Nanobody edits against an SCP2 domain-containing protein from Bacillaceae

The target, a Bacillaceae SCP2 domain-containing protein (possibly one domain of it): MAIEEKLKTLVTKMNEDSSGLNGLQATYSFDITDEDHLEWGVKVSPEQVELSESLLEDADCLLRMNASNFEKLLDGTLNATSAFMMGKIKAKGDLTYALKLQNVLNNYR

The starting nanobody, numbered sequentially rather than by an antibody scheme: QVQLQESGGGLVQAGGSLRLSCAASGFTGPILMMGWYRQAPGKEREFVAAIDLVGSADYADSVKGRFTISRDNAKNTVYLQMNSLKPEDTAVYYCAALGERGGWNGLYWGQGTQVTVSS

In silico complex, binder last:
Amino acid sequence: MAIEEKLKTLVTKMNEDSSGLNGLQATYSFDITDEDHLEWGVKVSPEQVELSESLLEDADCLLRMNASNFEKLLDGTLNATSAFMMGKIKAKGDLTYALKLQNVLNNYR
Amino acid sequence: QVQLQESGGGLVQAGGSLRLSCAASGFTGPILMMGWYRQAPGKEREFVAAIDLVGSADYADSVKGRFTISRDNAKNTVYLQMNSLKPEDTAVYYCAALGERGGWNGLYWGQGTQVTVSS
Repeated sequence: MAIEEKLKTLVTKMNEDSSGLNGLQATYSFDITDEDHLEWGVKVSPEQVELSESLLEDADCLLRMNASNFEKLLDGTLNATSAFMMGKIKAKGDLTYALKLQNVLNNYR
Repeated sequence: QVQLQESGGGLVQAGGSLRLSCAASGFTGPILMMGWYRQAPGKEREFVAAIDLVGSADYADSVKGRFTISRDNAKNTVYLQMNSLKPEDTAVYYCAALGERGGWNGLYWGQGTQVTVSS
């Protein structure tokens, strides 16, 4: 509930002012491993962000984490470097896009 | 293929310093992140420090202010400068690396180097 509202609010901000997306063109899938395996798809274009309530198969980057770490990611309180190295965020695919996403998220705090 | 080779471990008195190095070879693309973990006898392996390709670093609270991680991208080498060493820092230190593409955080690991801090 609170995480869904935070995500939707963030996506709304990105669509209201896409300059913070820094020209990112990528697809992401988020698999939240607790609370009944919440799944989100996020398609980022330079000028818009599209949110889906399911995984995007063949996404450029699949990210898996628990709800607490996802909330910290959205709030900007999760250090990406240590999170990846400690396995707090698990990722599959092109991992450079995971780093780019962190930079984009920082633009919308 | 992929190899991570640590060096620089040894015996040092409390308050002293050591510098660990880890040279990586066999990667087919850029190494996104390199880092250090440690494991003391009877304990779980724990995170010490990591640094990404552009130099952004993070540290475990227990070593912050005493340890500094750095990397030389031309040599694919990561360093850990350990100052103000304490007996509690005694452990086998492992180098770890994350490549550009992977499945579920496929970390590569070195064989480890022993650091012993005597009181």

All structures and changes in binding here come from prediction, not measurement.

The first design carries N105F in the binder's CDR3 and is predicted to bind worse than the start. N105 pairs backbone to backbone with A91, on a strand of the target. With phenylalanine the nanobody cannot be placed reliably, perhaps because the ring does not fit where the chains run so close. The start remains the working design.

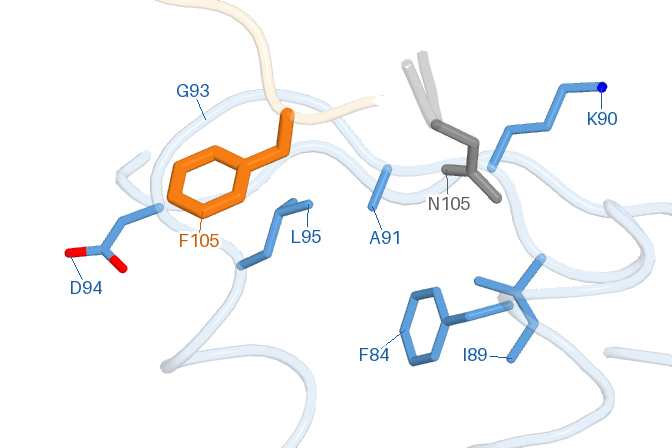
N105F overlaid on the earlier pose, with the old side chain gray, the new one orange and target residues, including A91 and L95, blue. Throughout, dashed lines are the polar contacts of just the one model drawn; the description keeps to bonds found in a majority of the models.

With D52N, in CDR2, computed binding goes up. The aspartate only grazes target T81, whereas the asparagine rests against it and forms a hydrogen bond. An amide of nearly the same size probably suits this spot because it can donate hydrogen bonds and costs less to bury than a charge. D52N enters the working design.

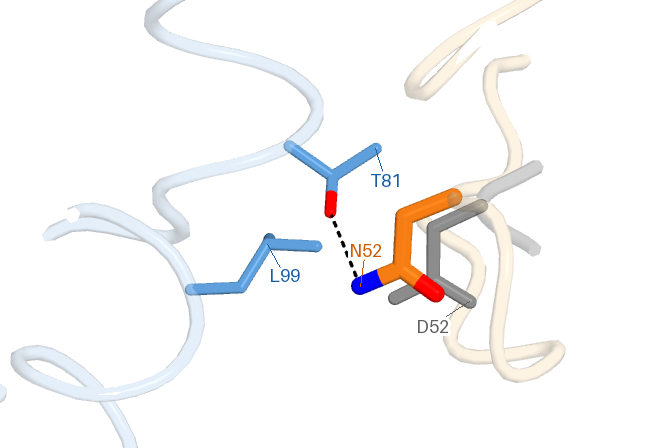
D52N beside target T81 and L99.

N105Y is predicted to be strongly deleterious. In the working design, N105 hydrogen-bonds to the backbone of target A91 and touches target L95. Tyrosine, like phenylalanine, leaves the binding mode uncertain, which supports the idea that an aromatic ring is too bulky here. N105 stays.

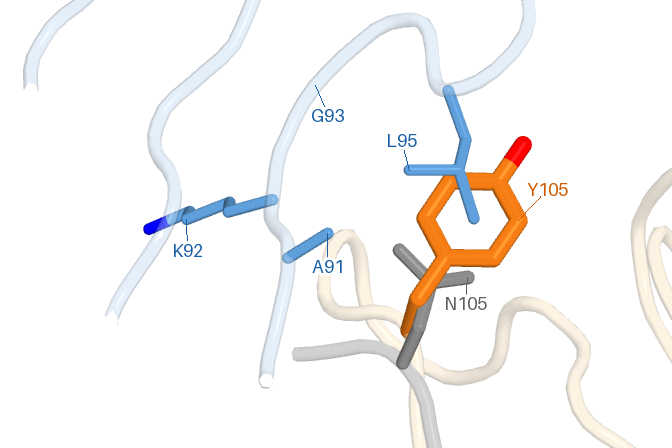
N105Y with target A91, K92, G93 and L95.

G35L, at the end of CDR1, underperforms by a wide margin in silico and is dropped. G35 lies just within reach of target M85, a helix residue that binder M33, Y37 and L107 gather around. The variant has no dependable pose, but a plausible reading is that leucine fills space the target's methionine needs.

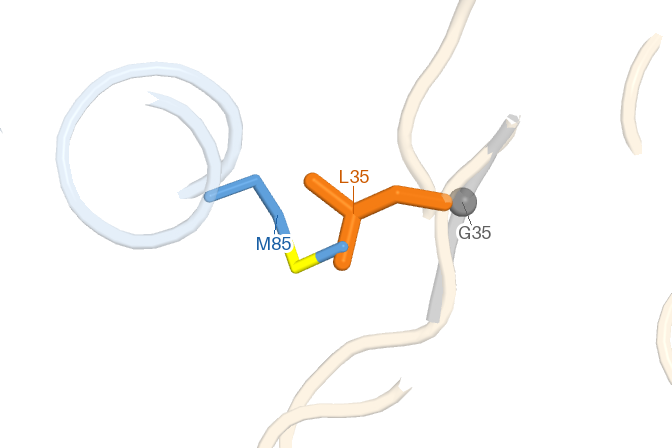
G35L overlaid on the earlier pose, next to target M85.

Computed binding falls sharply with A96M, at the base of CDR3. Binder A96 also makes only glancing contact with target M85, and the longer side chain yields no trustworthy complex. It may crowd the same hollow or disturb the nanobody's own packing, so alanine is retained.

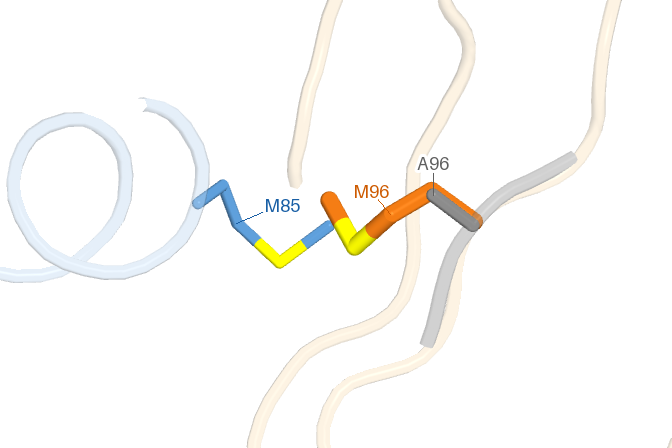
A96M superposed on the earlier pose, with target M85.

The design with W104Y, in CDR3, is predicted to bind much worse and is set aside. W104 spreads across the target's strands, touching L62, R64, K90, A91 and K92. Its broad indole suits the long hydrocarbon stems of lysine and arginine. Tyrosine presumably covers too little of this patch, though its placement is too uncertain to confirm that.

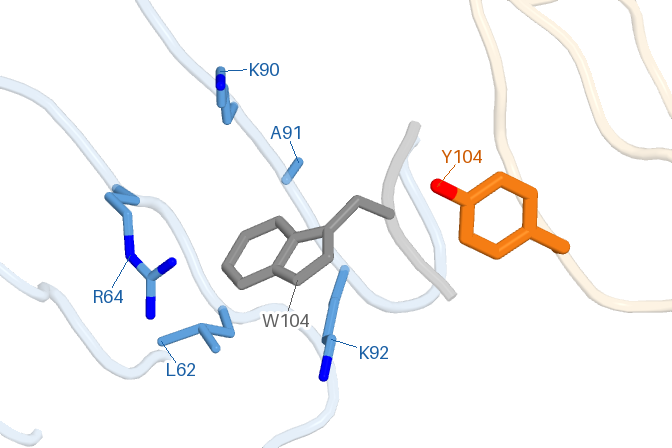
W104Y overlaid on the earlier pose, with target L62, R64, K90, A91 and K92.

L32Y, in CDR1, is predicted to be beneficial and is carried forward. Leucine contacts target L95 and T96, while tyrosine lies against L95 and the loop residue D94. Elsewhere, binder Y37 and N105 gain hydrogen bonds to the backbone of target M86 and G93 respectively, and binder L98 leaves target L95. The gain may owe as much to this resettling as to the ring itself.

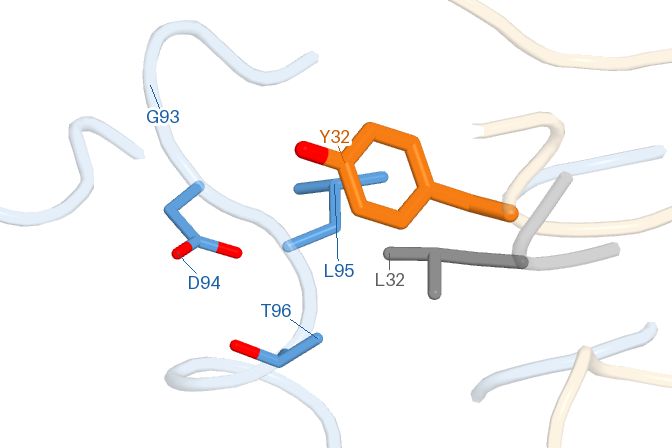
L32Y near target G93, D94, L95 and T96.

G35K is predicted to be severely damaging, and glycine is kept. Where G35 just brushes target M85, lysine gives no reliable bound arrangement. A charged and a hydrophobic replacement have now fared alike, which points to size as the shared problem, although burying a charge could add to the cost.

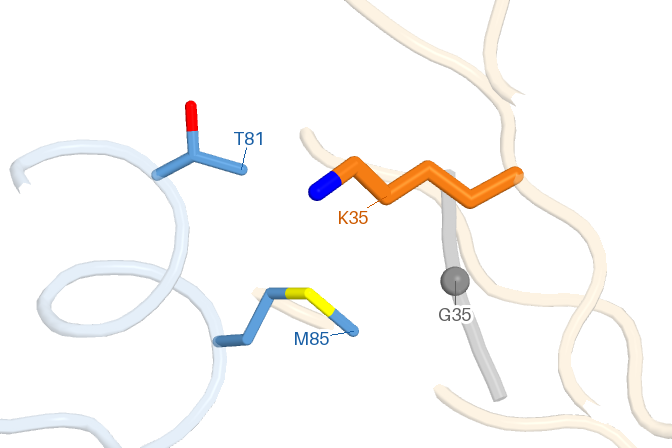
G35K with target T81 and M85.

Y32P leaves computed binding about where it was. Proline keeps the contact with target L95 but gives up D94. Binder N52 and L98 regain contact with target T81 and L95 respectively, while binder Y37 loses its hydrogen bond to target M86. These shifts may cancel out, and an aromatic ring seems dispensable here. The working design keeps Y32.

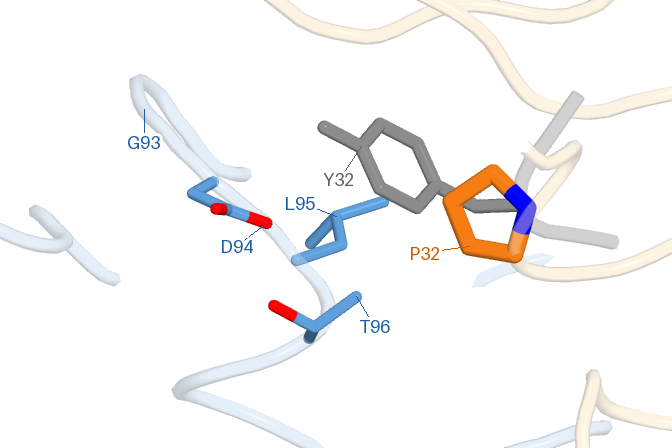
Y32P beside target G93, D94, L95 and T96.

M33I, in CDR1, outperforms the working design in silico and is adopted. Both side chains sit against T81, F84 and M85 on a target helix, so the contacts do not explain the difference. One possibility is that the branched, less flexible isoleucine fills this largely hydrophobic site while giving up less freedom of movement.

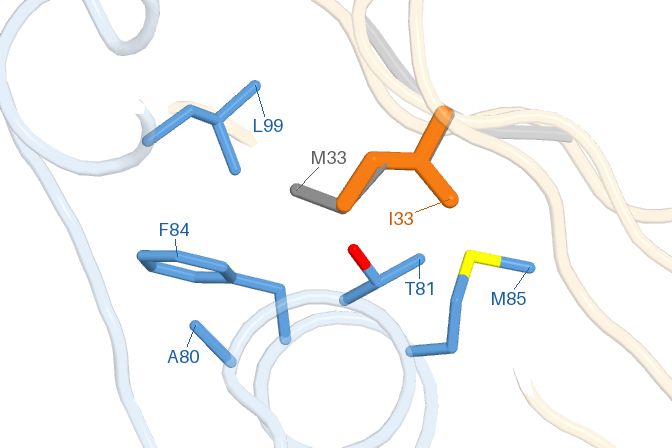
M33I among target residues including T81, F84 and M85.

The design with V54F, in CDR2, is predicted to bind better. Valine has no consistent contact with the target, but phenylalanine reaches T96, L99 and K100 on a target helix, and neighbouring binder L53 now meets T96 too. The larger side chain appears to extend the interface over nonpolar surface that valine cannot reach. V54F joins D52N, L32Y and M33I in the working design.

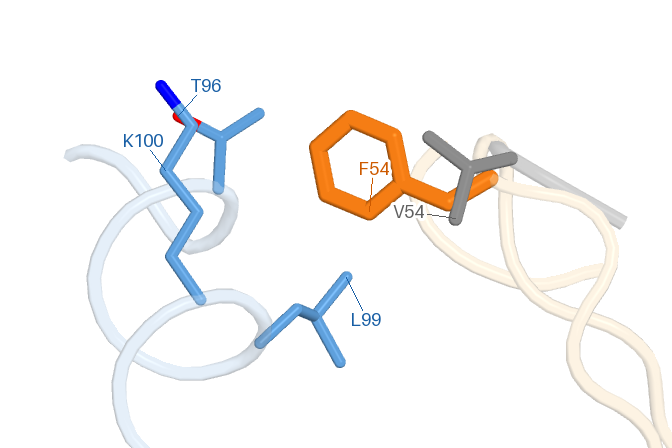
V54F with target T96, L99 and K100.

Computed binding goes down steeply with N52L, which is discarded. N52 hydrogen-bonds to target T81 and leans on target L99. Leucine touches both but cannot make that bond. The binder's framework also loses contacts: Y37 its hydrogen bond to target M85, and F47 its hold on target S82 and M86. The polar link may therefore help seat the nanobody along this whole helix.

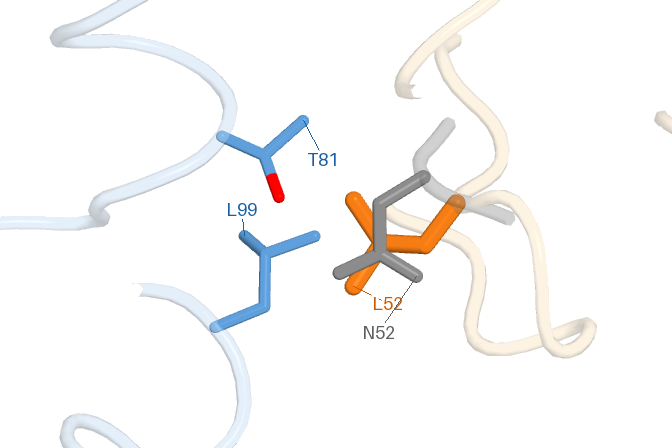
N52L next to target T81 and L99.

N52F underperforms in silico. The ring reaches target L95, T96 and L99, but the hydrogen bond to T81 is gone. Binder L53 also loses target T96, and binder F54 loses target L99 and K100. The new ring seems to compete with its CDR2 neighbours for the same surface, and asparagine is retained.

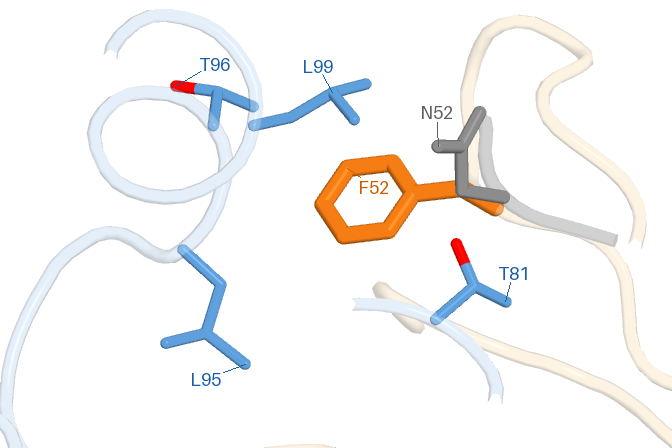
N52F with target T81, L95, T96 and L99.

N105S is predicted to be neutral. Serine preserves the hydrogen bonding to target A91 and the contact with L95, and adds contact with F84. The bond to the backbone of target G93 is lost, and binder Y32 lets go of target D94. Set beside the aromatic edits, this suggests that the position needs a compact residue that permits backbone pairing. The working design keeps N105.

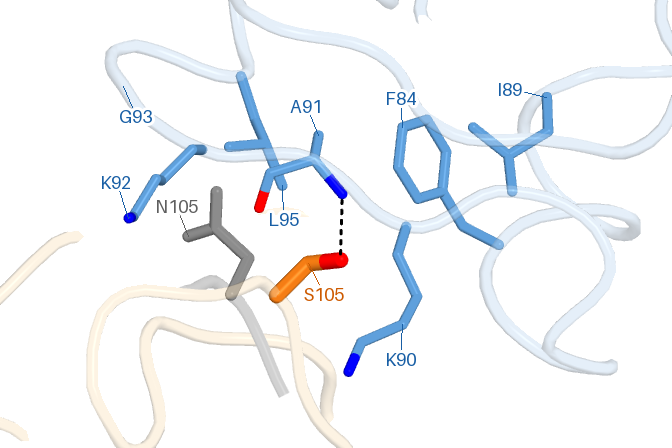
N105S among target residues including F84, A91, G93 and L95.

E100L, in CDR3, is predicted to be tolerated, with no clear gain, and is not carried forward. By this stage binder E100 has no lasting target contact, whereas leucine touches target L95. Binder N105 trades target G93 and L95 for F84 and K90, binder L98 gains target M85, and binder Y32 loses target D94. The edit seems mostly to redistribute contacts.

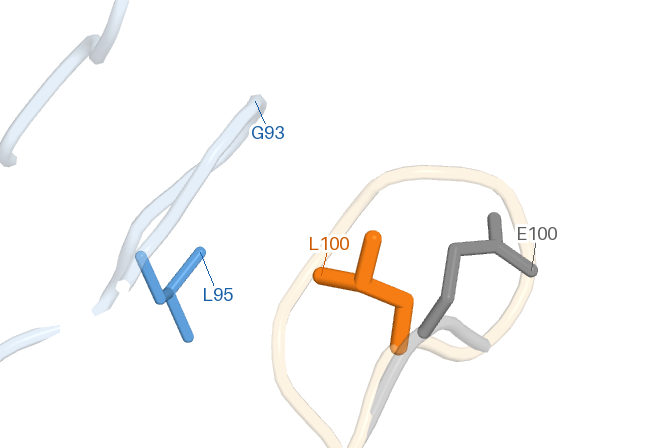
E100L near target G93 and L95.

With G103W, also in CDR3, the nanobody is predicted to bind worse, so glycine stays. Tryptophan turns a faint contact with target K92 into a fuller one, and binder A50 picks up target M85. However, binder Y32, Y37 and L53 lose their packing against target D94, M85 and T96 respectively. Replacing a flexible glycine with so much bulk may shift the loop and the interface with it.

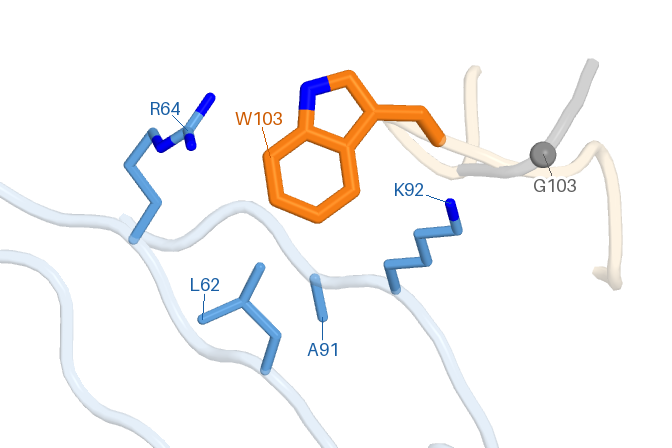
G103W with target L62, R64, A91 and K92.

Y32I is predicted to be highly deleterious and is not kept. Isoleucine retains target L95 and T96 and exchanges D94 for L99. Binder L53 and F54 both lose target T96, and binder Y37 no longer rests on target M85. Binder E100 gains a backbone hydrogen bond with target L95 but comes close to the like-charged target D94. That repulsion and the lost packing may outweigh the new contacts.

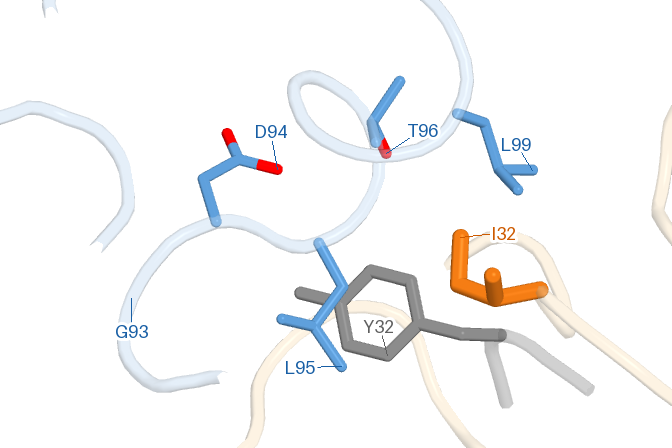
Y32I beside target residues including D94, L95, T96 and L99.

Computed binding goes down with L107Y, in CDR3. Leucine lies against target M85. Tyrosine keeps that contact, touches target F84 and hydrogen-bonds to its backbone, and binder A50 gains contact with M85. These additions do not account for the decline, though burying a hydroxyl or fitting a larger ring could carry a cost. L107 stays.

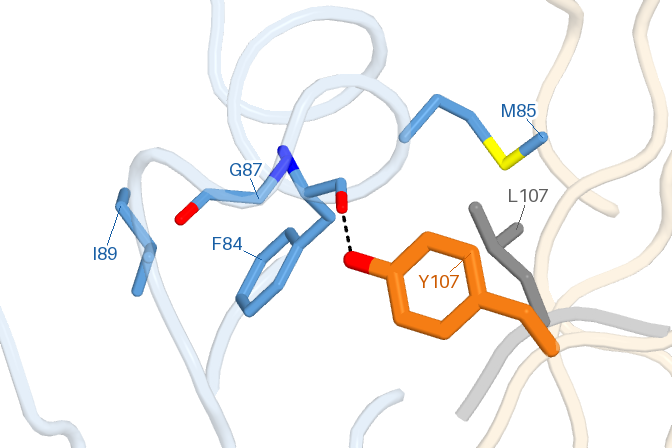
L107Y with target F84, M85, G87 and I89.

The best design overall is L32Y/M33I/D52N/V54F, which has a confidently modelled interface and is predicted to bind far better than the start: QVQLQESGGGLVQAGGSLRLSCAASGFTGPIYIMGWYRQAPGKEREFVAAINLFGSADYADSVKGRFTISRDNAKNTVYLQMNSLKPEDTAVYYCAALGERGGWNGLYWGQGTQVTVSS

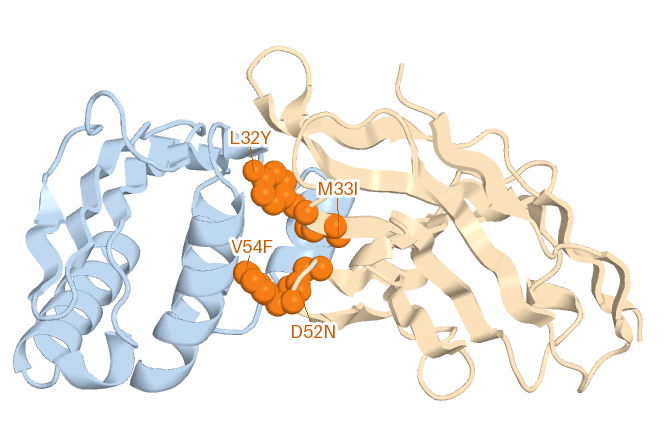
The whole final complex, with the target pale blue, the binder pale orange and the L32Y/M33I/D52N/V54F side chains as orange spheres.

The predictions favor a binder that wraps the target's T81 to M86 helix in hydrophobic side chains. Binder I33, Y37 and L107 surround target M85, with F47 and L98 covering neighbouring residues. Binder N52, D58 and Y37 add hydrogen bonds to target T81, S82 and the M85 backbone respectively, and a neutral amide is the best of the residues tried at 52. On the target's strands, the models prefer tryptophan at binder 104 and a compact asparagine or serine at 105, paired with target A91. Phenylalanine at binder 54 extends the interface to target T96, L99 and K100. At binder 32, beside target L95, tyrosine and proline do about equally well.

The predictions argue against enlarging binder G35, A96 or G103, and against aromatic rings at 105, leucine or phenylalanine at 52, isoleucine at 32 and tyrosine at 104 or 107. Extra contacts at the edited residue do not by themselves raise computed binding, so each edit is best judged by what happens across the whole interface.